A tryptophan in a loop near the end of the target chain is the landmark of this site, which also takes in a lysine-bearing helical stretch and an acidic loop. The target is a SET domain-containing protein from Neobacillus drentensis, and the design is a 65-residue minibinder.

Target sequence: MELFEVGECKYGRGIFATRNIYKGELIHEAPVIISPSSEYKKLKKTIFIEYVFWWGEDLEECALALGYGSLFNHSYTPNALYKLNLAQKTIDIYAHTDIKEGEEIMINYNGDPFDQTPVWFDVH

Starting binder: QYLSEEEALKRLEEARGKDELVRFNYLDADGNRFRVVGIWGDDDEDTPDNRKFKRIYEMLKKALQ

Folding the sequences together gives this model.
Amino acid sequence: MELFEVGECKYGRGIFATRNIYKGELIHEAPVIISPSSEYKKLKKTIFIEYVFWWGEDLEECALALGYGSLFNHSYTPNALYKLNLAQKTIDIYAHTDIKEGEEIMINYNGDPFDQTPVWFDVH
Amino acid sequence: QYLSEEEALKRLEEARGKDELVRFNYLDADGNRFRVVGIWGDDDEDTPDNRKFKRIYEMLKKALQ
């Protein structure tokens, strides 16, 4: 029923479109668990640090995305983007470009589809 | 609200090893946007943020040579 499904690729899991998705469509609303940034220091010693988002207008909090929100992979030329919905406490994933059926849906982990800040891992 | 590459490098040098939240934006010479956020702790810790900050630091050093 979702516009996407979890798939496997050579390097792990990803999110793939199950039909054509057009620019601007809402793909997923991921509810979040929010905590103060002070807890980020504790998370940095766990696998979960790789799945949290910075949260809030001033990015003073962190959020763990529920649902499928933390399973989208990173691209520096993404076809999707995420927005913090502070009122609803969700991370909302939208199509940034048209996405064809079967294509992997990817976001920029830096929160801006045009941001070139390196991530902590090699991007293939 | 955007730092220069020189200001960004200085900001990173001041933050290295402090184990405190680092948060700033900068532009490179081509106008590409960078949003830097995370915690740069002890260099001997192998964390995603430490890896990211080292990469940004090296990128800025090369750009300013």

Every structure and outcome here comes from computation, and no affinity has been measured. Each round mutates the baseline, meaning the best binder so far.

## Round 1: Positions 19 and 38

Q: Binder D19 salt-bridges target K44 and makes a backbone hydrogen bond to K41, while G38 grazes target W54. Is D19→N with G38→M expected to enhance or reduce affinity?

A: It is expected to reduce it, so the baseline stays. The variant cannot be placed reliably. Lost charge beside the lysines or crowding by methionine could be responsible.

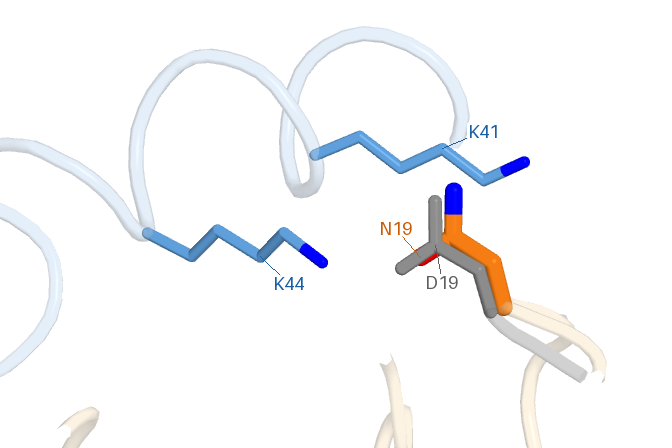
D19→N is overlaid on the earlier pose, with the old side chain gray, the new one orange, and target K41 and K44 blue. Only one of the repeated predictions is pictured each time, with dashes for its possible hydrogen bonds; a bond that most other predictions lack is treated as absent in the text.

## Round 2: Positions 34 and 35

Q: On the binder's second strand, F34 rests against target Q116 and T117. R35 touches target L59 and hydrogen-bonds to N110, D115 and T117. Would F34→E with R35→K raise or lower predicted binding?

A: Neither, most likely, and the baseline stays. The new pose is uncertain, so contacts cannot explain this tolerance.

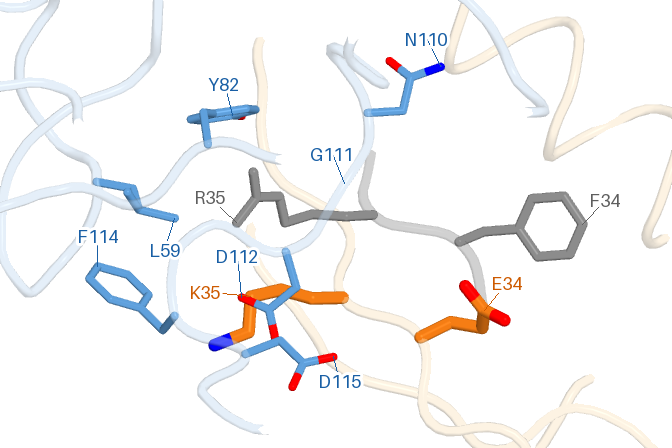
F34→E and R35→K appear with target L59, N110, D112 and D115.

## Round 3: Position 48

Q: P48, in the binder's second helix, nestles against target I49 and W120. Does P48→E represent a predicted improvement?

A: No, a predicted regression, and proline stays. No dependable pose emerges, but a charged side chain probably suits these nonpolar neighbours poorly.

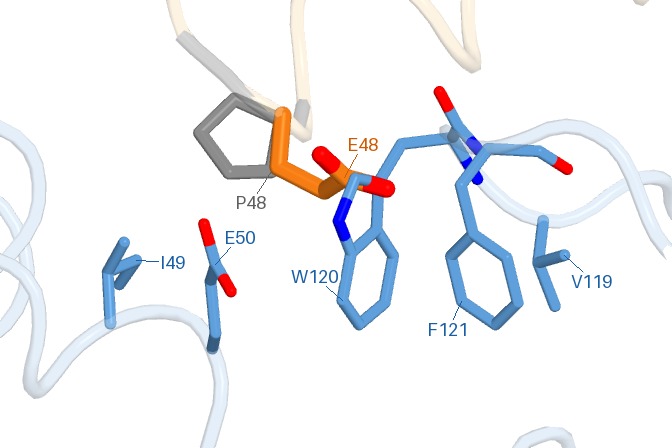
P48→E is overlaid on the earlier pose beside target I49, E50 and W120.

## Round 4: Positions 37 and 56

Q: Binder strand residue V37 contacts target W54, and helix residue I56 lies against target T117 and P118. How does V37→I with I56→S affect modelled binding strength?

A: Modelled strength increases, and both mutations carry forward. I37 still meets W54, while S56 only brushes T117 and P118. Binder E45 gains a salt bridge to target K45, and K52 reaches target V119. A smaller residue at 56 may let the helix settle differently, though neither mutation is isolated here.

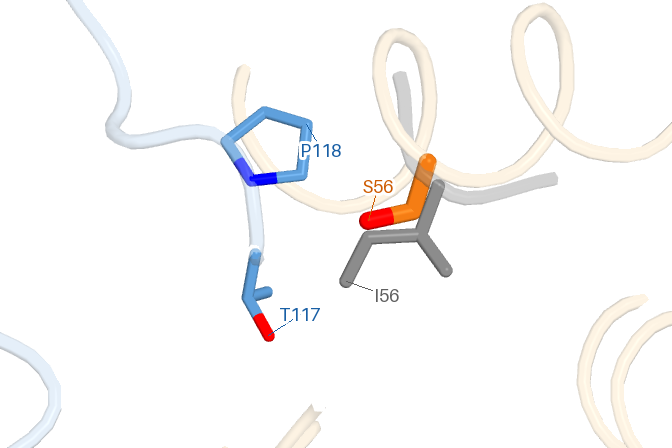
I56→S is shown beside target T117 and P118.

## Round 5: Positions 32 and 35

Q: Binder N32 skims target Q116, and R35 reaches target L59 and the N110 backbone. Is N32→R with R35→S expected to be affinity-enhancing or affinity-reducing?

A: It is expected to be enhancing, and both join the baseline. R32 lies against Q116. S35 gives up L59 and N110 but keeps its backbone hydrogen bonds to target D115 and T117, adding another bond to D115. Either the fuller packing or the small hydroxyl's fit could help.

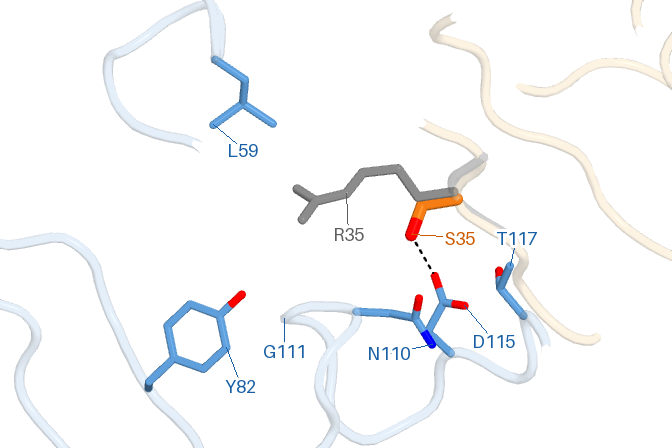
R35→S is shown with target L59, N110, D115 and T117.

## Round 6: Position 59

Q: Binder helix residue M59 leans on target P118. Would M59→Q be expected to raise or lower binding?

A: Neither; predicted binding is about the same, and methionine stays. Glutamine hardly meets P118, suggesting that this contact contributes little.

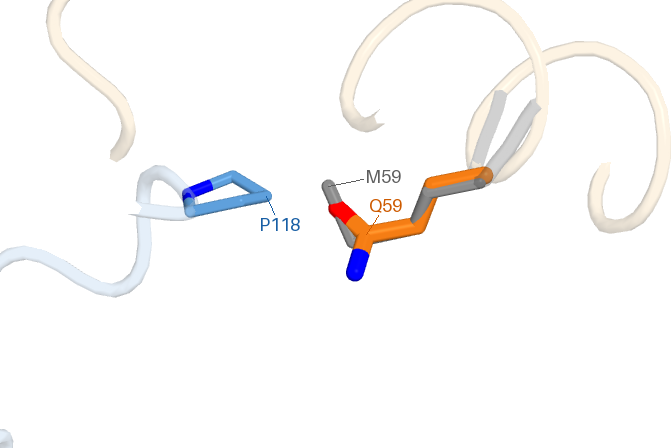
M59→Q appears next to target P118.

## Round 7: Positions 23 and 32

Q: R23, on the binder's first strand, hydrogen-bonds to the backbone of target D58 and touches L59. R32 contacts target Q116. Does R23→E with R32→T improve predicted binding?

A: No, it is a large predicted regression, and both are dropped. The variant has no trustworthy pose. Glutamate may be repelled by target D58 and E60, though losing R32 could also matter.

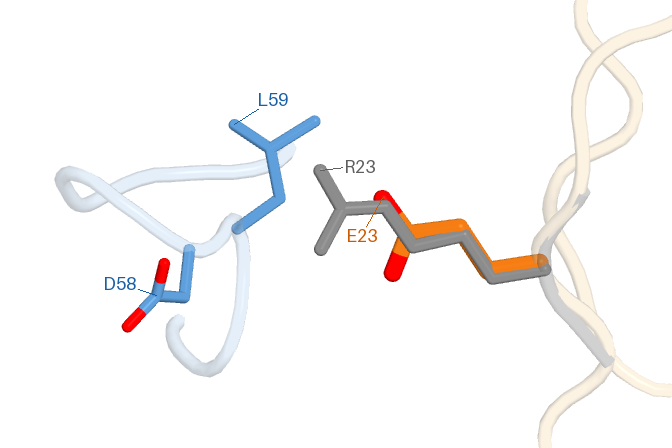
R23→E is overlaid on the earlier pose near target D58 and L59.

## Round 8: Positions 35 and 47

Q: Binder S35 hydrogen-bonds to target D115 and T117, and loop residue T47 grazes target K44 and K45. What is the predicted impact of S35→R with T47→Y?

A: Computed binding strength falls sharply, so the baseline stands. Without a reliable pose, losing serine's hydroxyl and crowding by tyrosine both remain plausible causes.

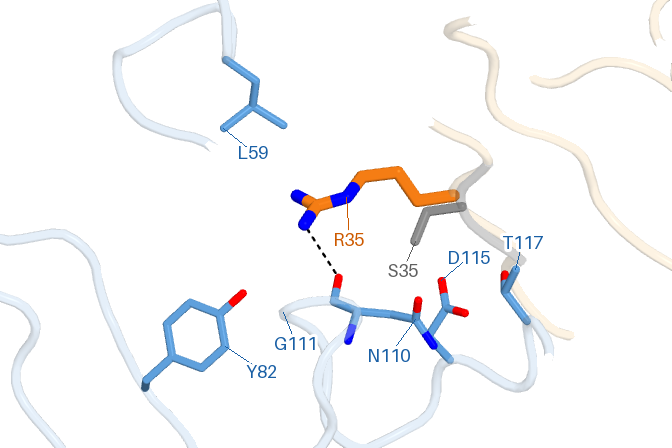
S35→R is shown with target L59, N110, D115 and T117.

## Round 9: Position 19

Q: Binder loop residue D19 now salt-bridges both target K41 and K44. Is D19→T expected to enhance or reduce affinity?

A: A reduction is expected, and aspartate stays. T19 makes no lasting target contact, and binder E45 loses its packing against target K45. The lysines appear to favor a negative charge here, consistent with round 1.

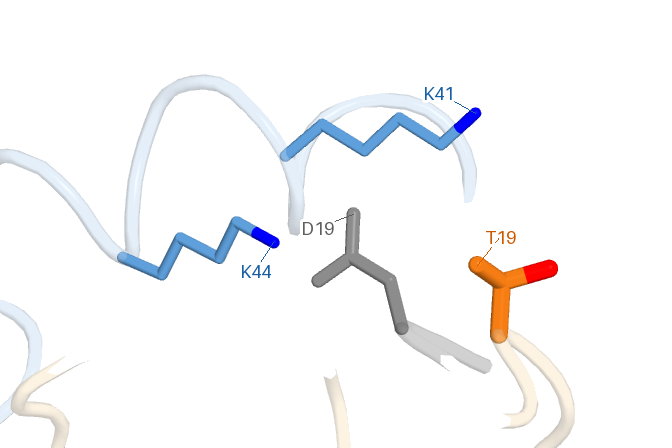
D19→T appears beside target K41 and K44.

## Round 10: Positions 37 and 55

Q: Binder I37 touches target W54 and L59. Helix residue R55 lies across target P118 and F121 and salt-bridges D122. Would I37→V with R55→K raise or lower predicted binding?

A: Probably neither, so the baseline is kept. V37 retains only W54. K55 loses the F121 packing but keeps P118 and D122, and hydrogen-bonds to the target backbone at V119 and F121. These conservative swaps seem to preserve the essential chemistry.

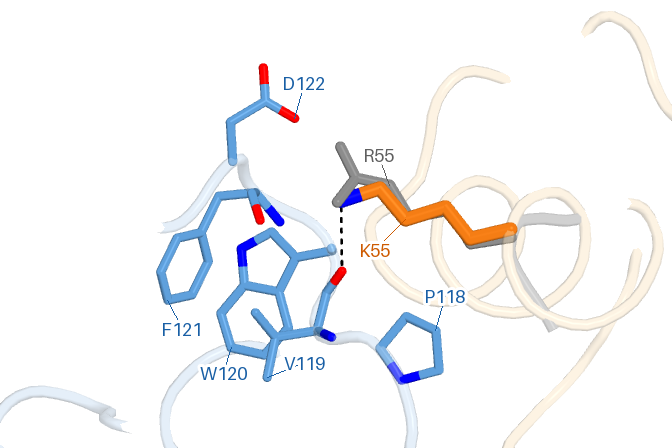
R55→K is shown with target P118 through D122.

## Round 11: Positions 35 and 55

Q: Binder S35 bonds to target D115, and R55 pairs with target D122. Does S35→R with R55→K represent a modelled improvement?

A: No, a modelled regression, and neither is kept. R35 regains target L59 and N110 but forfeits the extra D115 bond. Binder R32 leaves target Q116, while R23 gains a bond to the L59 backbone. K55 behaves as in round 10, which points toward position 35 as the likelier cause.

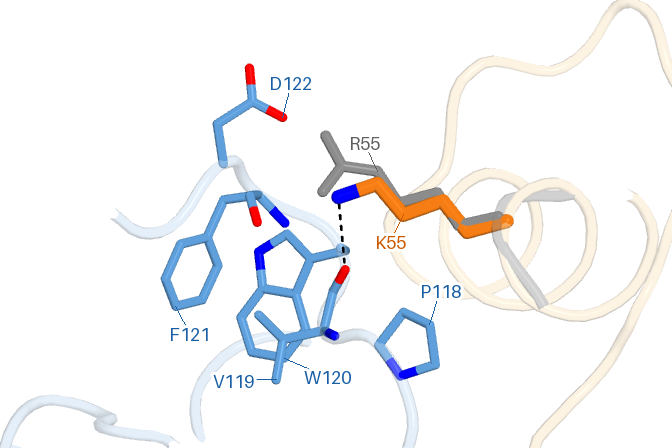
R55→K appears near target P118, F121 and D122.

## Round 12: Position 21

Q: Binder loop residue L21 sits against target W54. What does L21→R do to predicted binding strength?

A: Predicted strength increases, and R21 enters the baseline. It keeps W54 and adds a hydrogen bond to the backbone of target L59, while binder T47 gains contact with target K45. Arginine's long stem probably stands in for leucine while its tip supplies a donor.

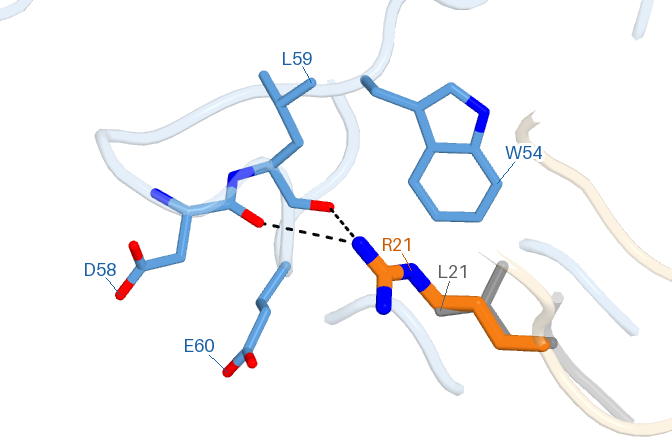
L21→R is shown with target W54, D58, L59 and E60.

## Round 13: Position 39

Q: Binder loop residue I39 rests on target Y40 and K41. Is I39→E expected to be affinity-enhancing or affinity-reducing?

A: It is expected to be strongly enhancing, and it carries forward. E39 keeps Y40 and salt-bridges target K41 and K44. Binder R21 shifts from target W54 to E60, E45 loses its bridge to target K44, and T47 leaves target K45. Pairing with both lysines apparently outweighs these losses.

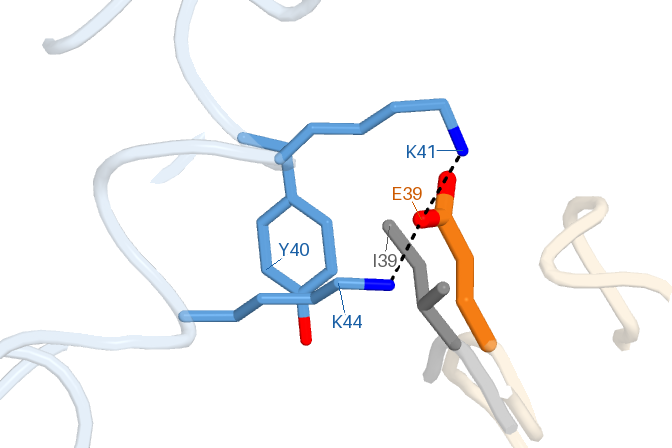
I39→E appears with target Y40, K41 and K44.

## Round 14: Positions 33 and 39

Q: Binder strand residue R33 salt-bridges target D112, touches F114 and pairs backbones with Q116. E39 bridges target K41 and K44. Would R33→K with E39→I raise or lower predicted binding?

A: Lower it greatly, most likely, so both are discarded. K33 loses only F114. I39 contacts target Y40 and K41 but cannot form salt bridges, although binder E45 regains K44. Round 13 suggests that removing glutamate explains much of the drop.

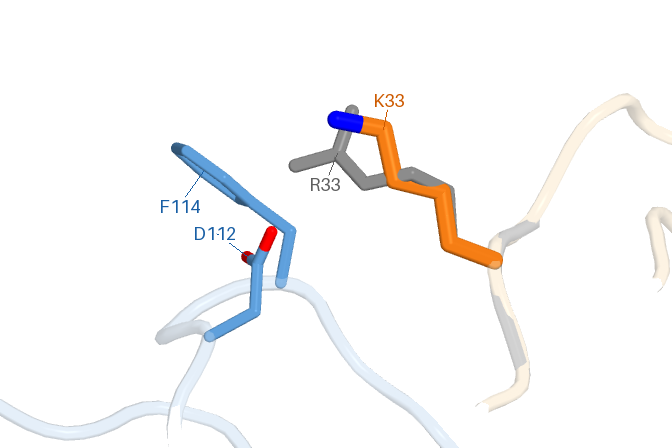
R33→K is shown beside target D112 and F114.

## Round 15: Positions 30 and 55

Q: Binder loop residue D30 has no persistent target partner, while R55 engages target P118, V119, F121 and D122. Does D30→N with R55→K improve predicted binding?

A: No; it is predicted to be neither better nor worse, and the baseline remains. N30 also lacks a partner. K55 loses the F121 packing but keeps the backbone bonds and salt bridge, which may be enough.

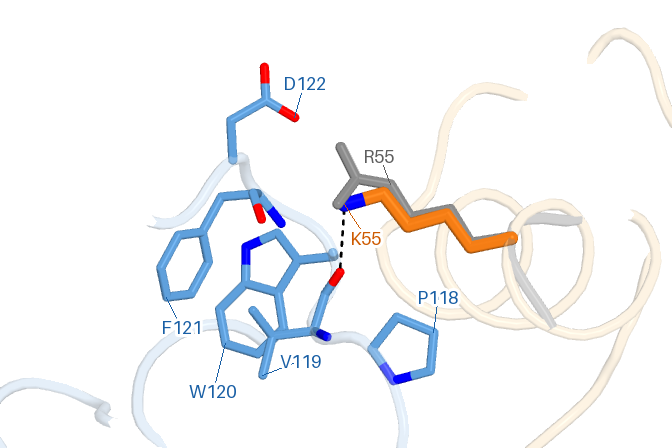
R55→K appears alongside target P118, V119, F121 and D122.

## Round 16: Position 56

Q: Binder S56 lightly brushes target T117 and P118. How does S56→L affect computed binding strength?

A: Computed strength decreases, and serine stays. Binder L56 and F34 now press against P118, but K52 loses target V119 and W120. Bulk here may hold the helix off the target loop, which also fits the result of replacing isoleucine in round 4.

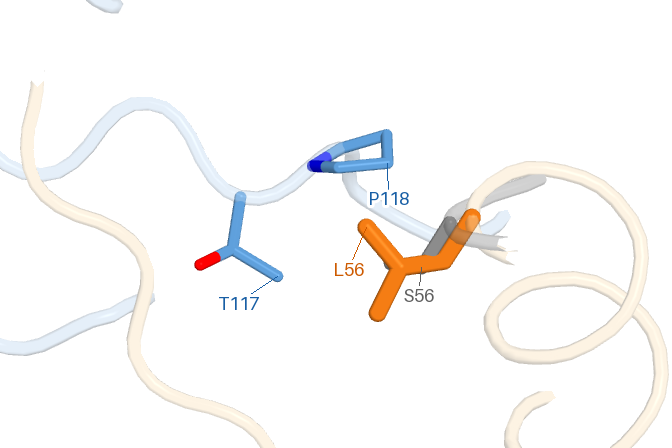
S56→L is shown beside target T117 and P118.

## What this target wants

The best design comes from round 13 and carries L21→R, N32→R, R35→S, V37→I, I39→E and I56→S. It is predicted to bind far better than the start, with a confidently modelled interface.

Final binder: QYLSEEEALKRLEEARGKDERVRFNYLDADGRRFSVIGEWGDDDEDTPDNRKFKRSYEMLKKALQ

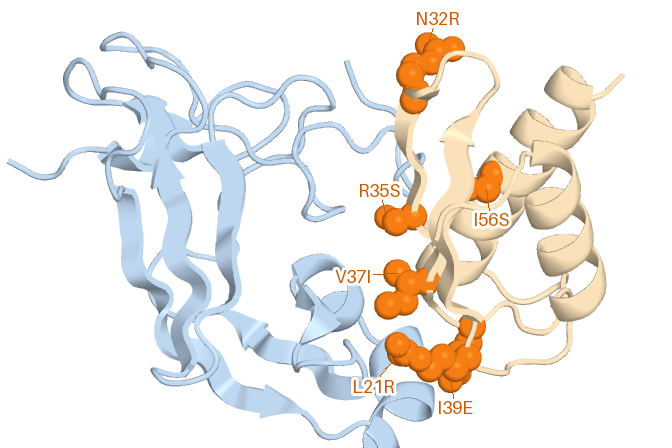
The whole final complex shows the target in pale blue and the binder in pale orange, with side chains changed from the start as orange spheres.

The predictions favor acidic side chains at binder positions 19 and 39, facing target K41 and K44. Opposite target D58 through E60, they favor arginines at 21 and 23 that donate hydrogen bonds to the backbone.

Along the binder's second strand, the favored set is R32 against target Q116, R33 paired with D112, serine at 35 bonding to D115, and isoleucine or valine at 37 against W54. In the helix, it is proline at 48 and K52 beside target W120, arginine or lysine at 55 for D122, and a small residue at 56.

The predictions argue against neutral replacements at 19 or 39, glutamate at 48 and bulk at 56. Glutamate at 23 and arginine at 35 also look unfavorable, though that evidence comes only from paired mutations.